User: The target is a DUF4440 domain-containing protein from Bdelloidea: MSFDIVDKLNREFERGYNNGQVKEAVTTYASDGRLFANDKQVYEGLSQIEKYYTNARAAGNPKVELRTGQVIPCGSDYLVEISQYKINTDGGNYVVVWKKDGGQWKKIIDIFN

The starting binder is a nanobody: EVQLVESGGGLVQPGGSLRLSCAASGFTFSSYYMSWVRQAPGKGLEWIGVIQSNGNAAYNPSLKSLVTISRDNSKNTLYLQMNSLRAEDTATYYCARLGYYYDSWYEPGQVIWGQGTTVTVSS

Where do they meet?

Advisor: The nanobody lies across the target's beta strands, where nonpolar residues such as Ile72, Val80, Ile82, Val95 and Ile111 sit alongside polar Gln70, Gln84 and Asn93. All three of its CDR loops take part, as does some framework. Numbering runs sequentially along each chain, with no antibody scheme. However plausible, the structures and binding effects here are computed, not measured.

User: How does phenylalanine in place of the binder's Tyr33 change affinity?

Advisor: It is predicted to raise it. This CDR1 tyrosine rests on target Asn93 and Val95 and hydrogen-bonds to the Asn93 backbone. Phenylalanine gives up the bond, keeps the packing and also reaches target Tyr94, Ile111, Phe112 and Asn113. Without its hydroxyl, the ring seems to settle better into this partly nonpolar patch. Binder Tyr100 and Tyr106 also gain contact with target Gln84 and Arg67, respectively. This candidate becomes the reference, the design that further mutations build on and are compared with.

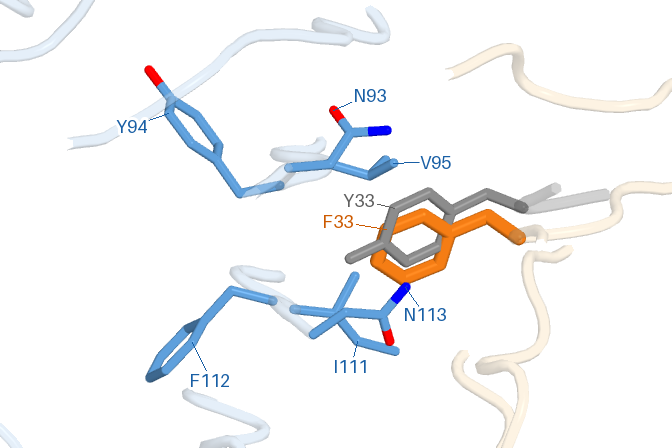
Phenylalanine (orange) in place of Tyr33 (gray), with target Asn93, Tyr94, Val95, Ile111, Phe112 and Asn113 in blue. Dashes in these pictures mark polar contacts in a single prediction; the description keeps to bonds found in a majority of the models.

User: Describe or two the effect of glycine in place of Trp105.

Advisor: Predicted decline. This CDR3 tryptophan spreads across target Glu65, Arg67, Gln84, Tyr85 and Lys86, whereas glycine holds no lasting contact. Losing that broad ring probably costs more than a new contact between binder Pro61 and target Tyr78 returns.

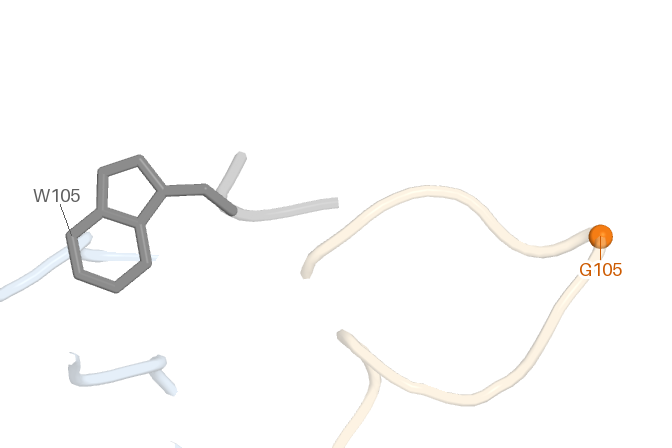
Glycine in place of Trp105, with the old binder laid onto the new pose.

User: Does binding rise with proline in place of Gly99?

Advisor: No, it is predicted to fall sharply. The CDR3 glycine only grazes target Ile82 and Asn93. Proline presses against Ile82, but binder Phe33 loses its hold on target Asn93, Tyr94 and Val95. Proline's constrained backbone may reshape the loop enough to unseat that ring.

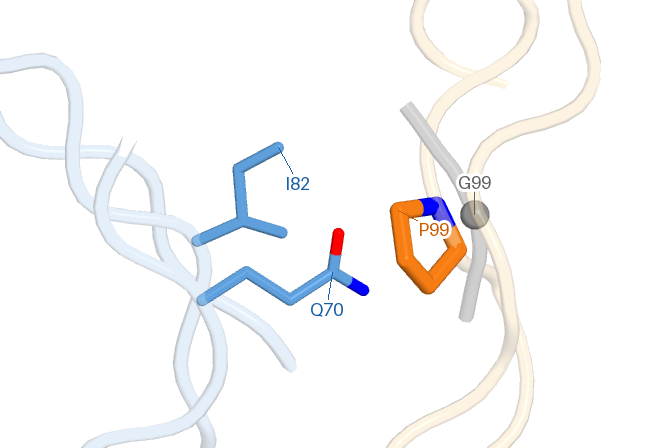
Proline in place of Gly99, with target Gln70 and Ile82.

User: Is histidine in place of Trp105 an upgrade or a downgrade?

Advisor: A large predicted downgrade. The candidate cannot be placed reliably on the target, so its contacts are unknown. A smaller, more polar ring may be unable to cover the surface that tryptophan spans.

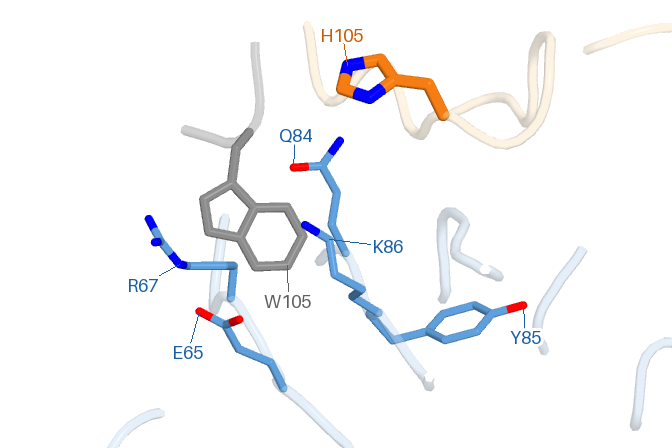
Histidine in place of Trp105, laid onto the earlier pose, with target Glu65, Arg67, Gln84, Tyr85 and Lys86.

User: Say whether leucine in place of Pro108 hurts or helps.

Advisor: Neither, by the predictions. In the reference this CDR3 proline has no persistent contact, and leucine merely brushes target Gly69 and Gln84, while binder Trp105 slips off target Tyr85. The mutation is not kept.

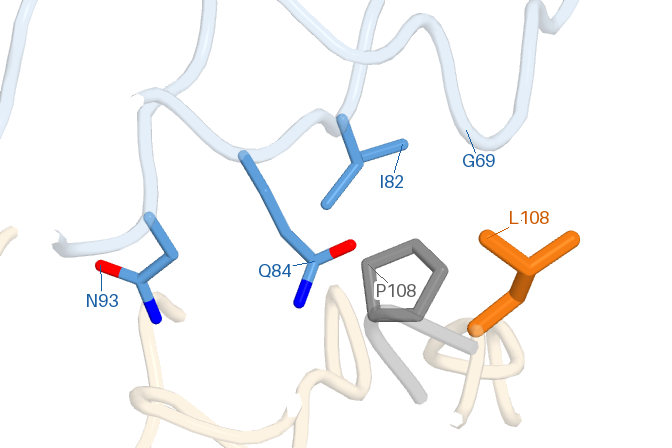
Leucine in place of Pro108, with target Gly69, Ile82, Gln84 and Asn93.

User: What's the binding outcome of aspartate in place of Trp105?

Advisor: A large predicted reduction. Aspartate keeps none of tryptophan's packing, and binder Tyr100 and Tyr106 lose their packing against target Gln84 and Arg67. Its charge might sit poorly near target Glu65, but glycine and histidine also fare badly, so the likelier common cause is the missing large ring.

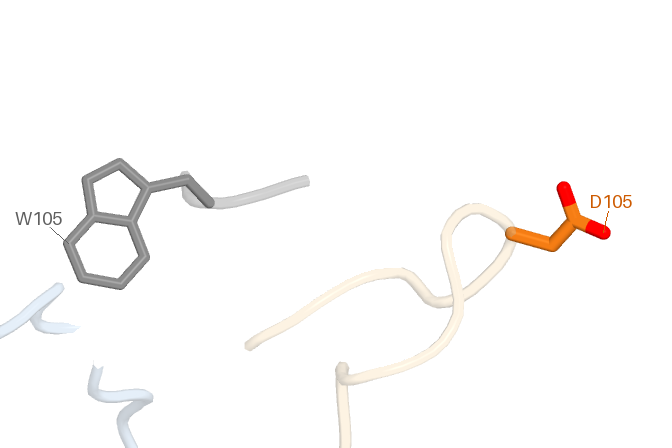
Aspartate in place of Trp105, with the old binder laid onto the new pose.

User: How does serine in place of Tyr102 change affinity?

Advisor: It is expected to lower it. This CDR3 tyrosine only skims target Gly91 and Gly92, and serine makes no stable contact. The cost may be indirect, since binder Leu98, Tyr100 and Trp105 lose packing with target Val95, Gln84 and Tyr85, respectively.

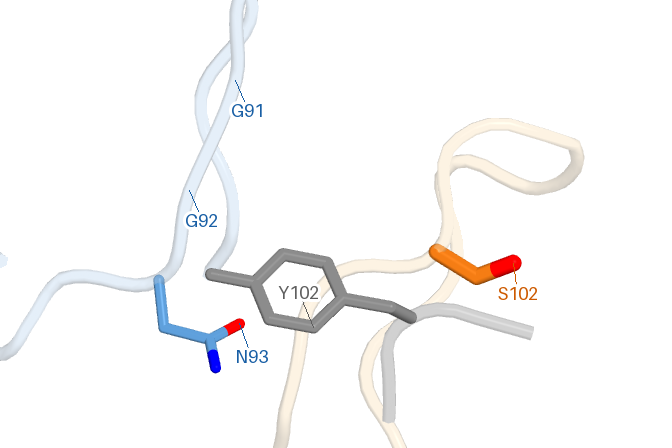
Serine in place of Tyr102, with target Gly91, Gly92 and Asn93.

User: Briefly, what is the binding consequence of phenylalanine in place of Tyr101?

Advisor: None predicted. The CDR3 tyrosine has no firm contact, and phenylalanine just reaches target Asn93, so the hydroxyl appears dispensable. Binder Tyr100 and Tyr106 stop packing against target Gln84 and Arg67 without evident cost. The reference stands.

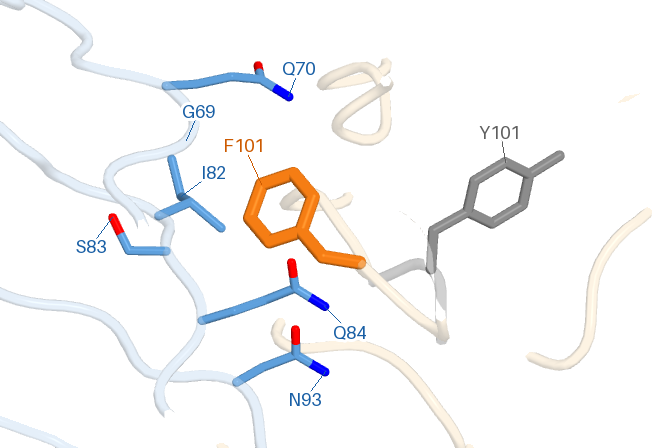
Phenylalanine in place of Tyr101, with target residues including Gln70, Ile82, Gln84 and Asn93.

User: Determine whether binding rises with leucine in place of Gly99.

Advisor: No, modelled binding falls. Leucine leans on target Asn93, which glycine hardly reaches, but binder Phe33 loses that same residue and binder Tyr100 loses target Gln84. As with proline, added bulk here seems to disturb neighbouring contacts.

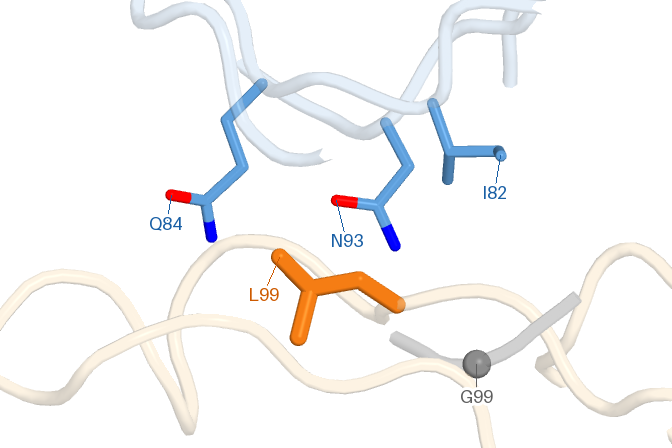
Leucine in place of Gly99, with target Ile82, Gln84 and Asn93.

User: Is tyrosine in place of Leu98 an upgrade or a downgrade?

Advisor: A predicted upgrade. This CDR3 leucine sits against target Ile82 and Val95. Tyrosine keeps both and adds Val80, suggesting that a ring fills this hydrophobic patch better. Binder Ser104 also gains a backbone hydrogen bond to target Gln84, while binder Tyr100 loses its packing there. The new reference carries Phe33 and Tyr98.

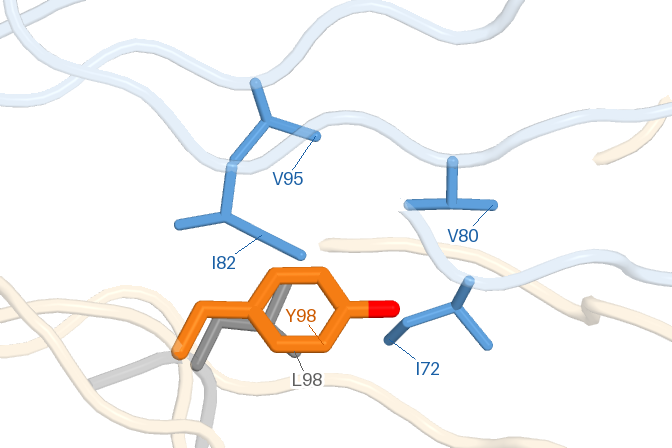
Tyrosine in place of Leu98, with target Ile72, Val80, Ile82 and Val95.

User: Take glutamine in place of Asn56, phenylalanine in place of Tyr98 and glycine in place of Asp103 together. Do they hurt or help?

Advisor: They help predicted binding. In CDR2, glutamine settles on target Phe36, which asparagine only grazes. Binder Phe98 adds target Ile72 to tyrosine's contacts, as might suit a fully nonpolar ring. In CDR3, Gly103 lightly meets target Gly91 and Gly92, where aspartate has no steady partner.

Binder Gln52 and Ser104 lose hydrogen bonds to target Phe112 and Gln84, and binder Trp105 leaves target Tyr85. No single mutation can be credited, and all three enter the reference.

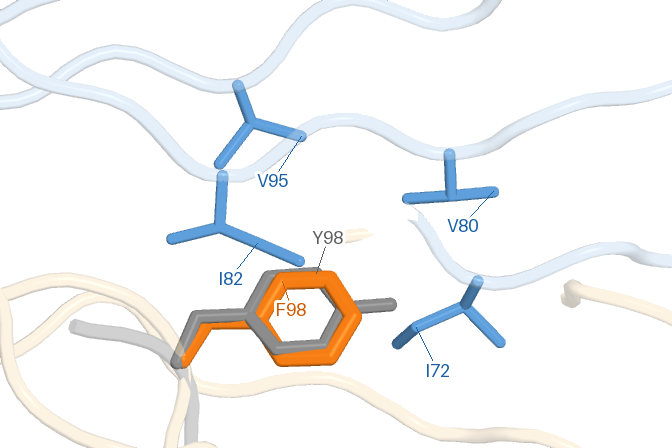
Phenylalanine in place of Tyr98, with target Ile72, Val80, Ile82 and Val95.

User: What's the outcome of glutamine in place of Phe33, leucine in place of Ala58 and phenylalanine in place of Tyr100?

Advisor: A large reduction in predicted binding, with no trustworthy pose to explain it. In the reference, Phe33 covers the patch around target Val95, CDR2's Ala58 fits against target Phe36 and Ile109, and CDR3's Tyr100 makes a backbone hydrogen bond to target Asn93. Losing the ring at 33 or crowding position 58 could be responsible, but the effects cannot be separated.

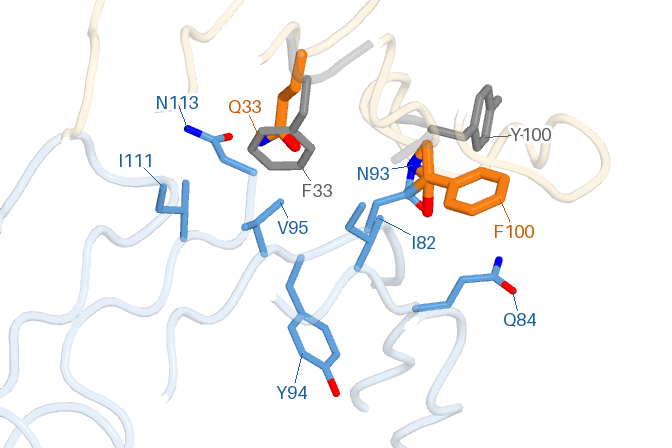
Glutamine in place of Phe33 and phenylalanine in place of Tyr100, with target residues including Gln84, Asn93, Val95 and Ile111.

User: How does aspartate in place of Tyr102 change affinity?

Advisor: Predicted affinity stays about the same. The tyrosine now only brushes target Asn113, and aspartate finds no partner, so little seems to be at stake. The reference keeps tyrosine.

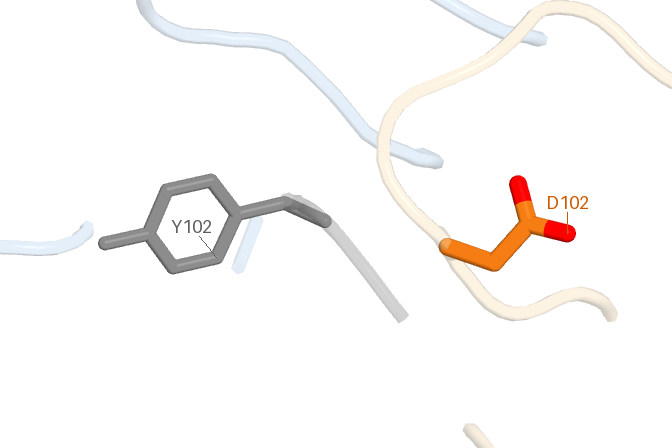
Aspartate in place of Tyr102, with the old binder laid onto the new pose.

User: Sum up leucine in place of Phe98, valine in place of Gly103 and threonine in place of Val111.

Advisor: Predicted decline. Leucine retains target Ile82 and Val95 but gives up Ile72 and Val80. At CDR3 position 111, threonine keeps the backbone hydrogen bond to target Gln70 and adds another bond to it, yet loses valine's packing against Gln70, Ile72 and Ile82. Binder position 103 trades faint contacts with target Gly91 and Gly92 for equally faint ones with Gln84 and Asn93.

Binder Ser104 and Trp105 gain backbone hydrogen bonds to target Gln84 and Arg67. The new bonds apparently fail to repay the lost nonpolar packing, though no mutation is isolated.

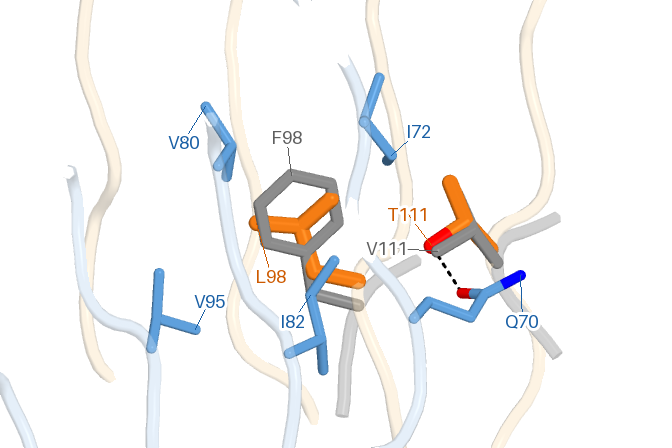
Leucine in place of Phe98 and threonine in place of Val111, with target Gln70, Ile72, Val80, Ile82 and Val95.

User: On the current reference, does binding rise with serine in place of Tyr102?

Advisor: No, computed binding stays flat. Serine drops the light touch on target Asn113, and binder Trp105 regains target Tyr85. The packing losses that accompany this mutation in the earlier reference are absent, so its effect seems to depend on the surrounding loop. It is not kept.

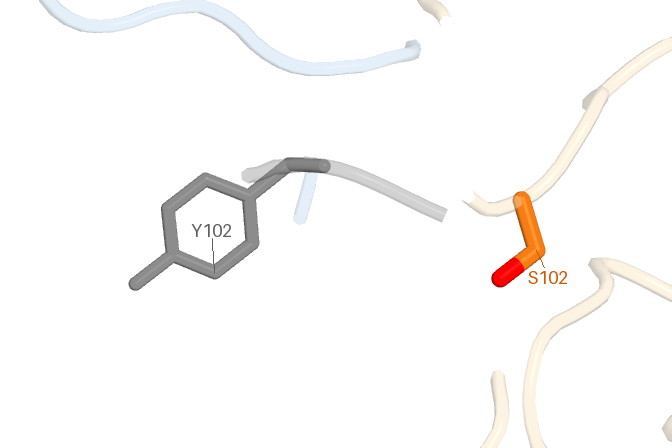
Serine in place of Tyr102, with the old binder laid onto the new pose.

User: Is tyrosine in place of Ala57 an upgrade or a downgrade?

Advisor: A predicted downgrade. Either residue at this CDR2 position only skims target Phe36, and binder Trp105 regains target Tyr85, so the contacts do not explain the decline.

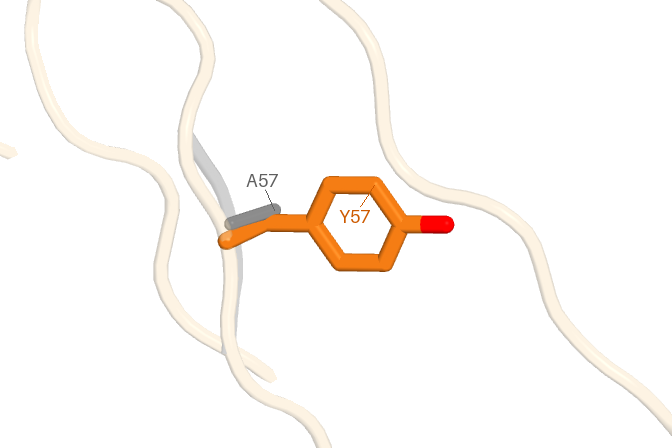
Tyrosine in place of Ala57, with no target residue near enough to draw.

User: Which design comes out best?

Advisor: The one carrying Phe33, Gln56, Phe98 and Gly103, which has a confidently modelled interface and is predicted to bind far better than the start.

Its sequence is: EVQLVESGGGLVQPGGSLRLSCAASGFTFSSYFMSWVRQAPGKGLEWIGVIQSNGQAAYNPSLKSLVTISRDNSKNTLYLQMNSLRAEDTATYYCARFGYYYGSWYEPGQVIWGQGTTVTVSS

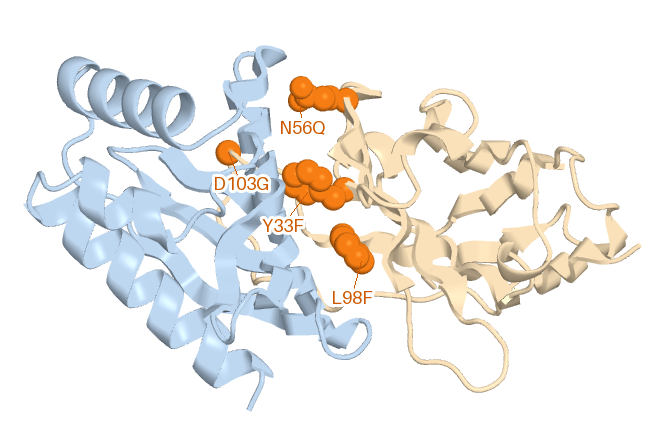
The whole final complex, with the target pale blue, the binder pale orange and side chains that differ from the start as orange spheres.

User: What does this target want from a binder?

Advisor: The predictions favor nonpolar coverage of its strands. That means phenylalanine at binder position 33, over target Val95 and Ile111, and an aromatic ring at 98, over target Val80 and Ile82. Binder Val111 and framework Trp47 extend that coverage, while CDR3 backbone hydrogen bonds engage target Gln70, Gln84 and Asn93. Binder Gln56 and Gly103 are supported only in combination with Phe98.

They also favor glycine at binder position 99 and tryptophan at 105, which beats every replacement tried, although its packing is not among the final model's main contacts. Binder positions 101 and 108 tolerate the mutations tried, as does 102 in the later reference. They argue against bulk at 99, smaller residues at 105, tyrosine at 57 and, more tentatively, trading nonpolar packing for polar side chains at 33 or 111.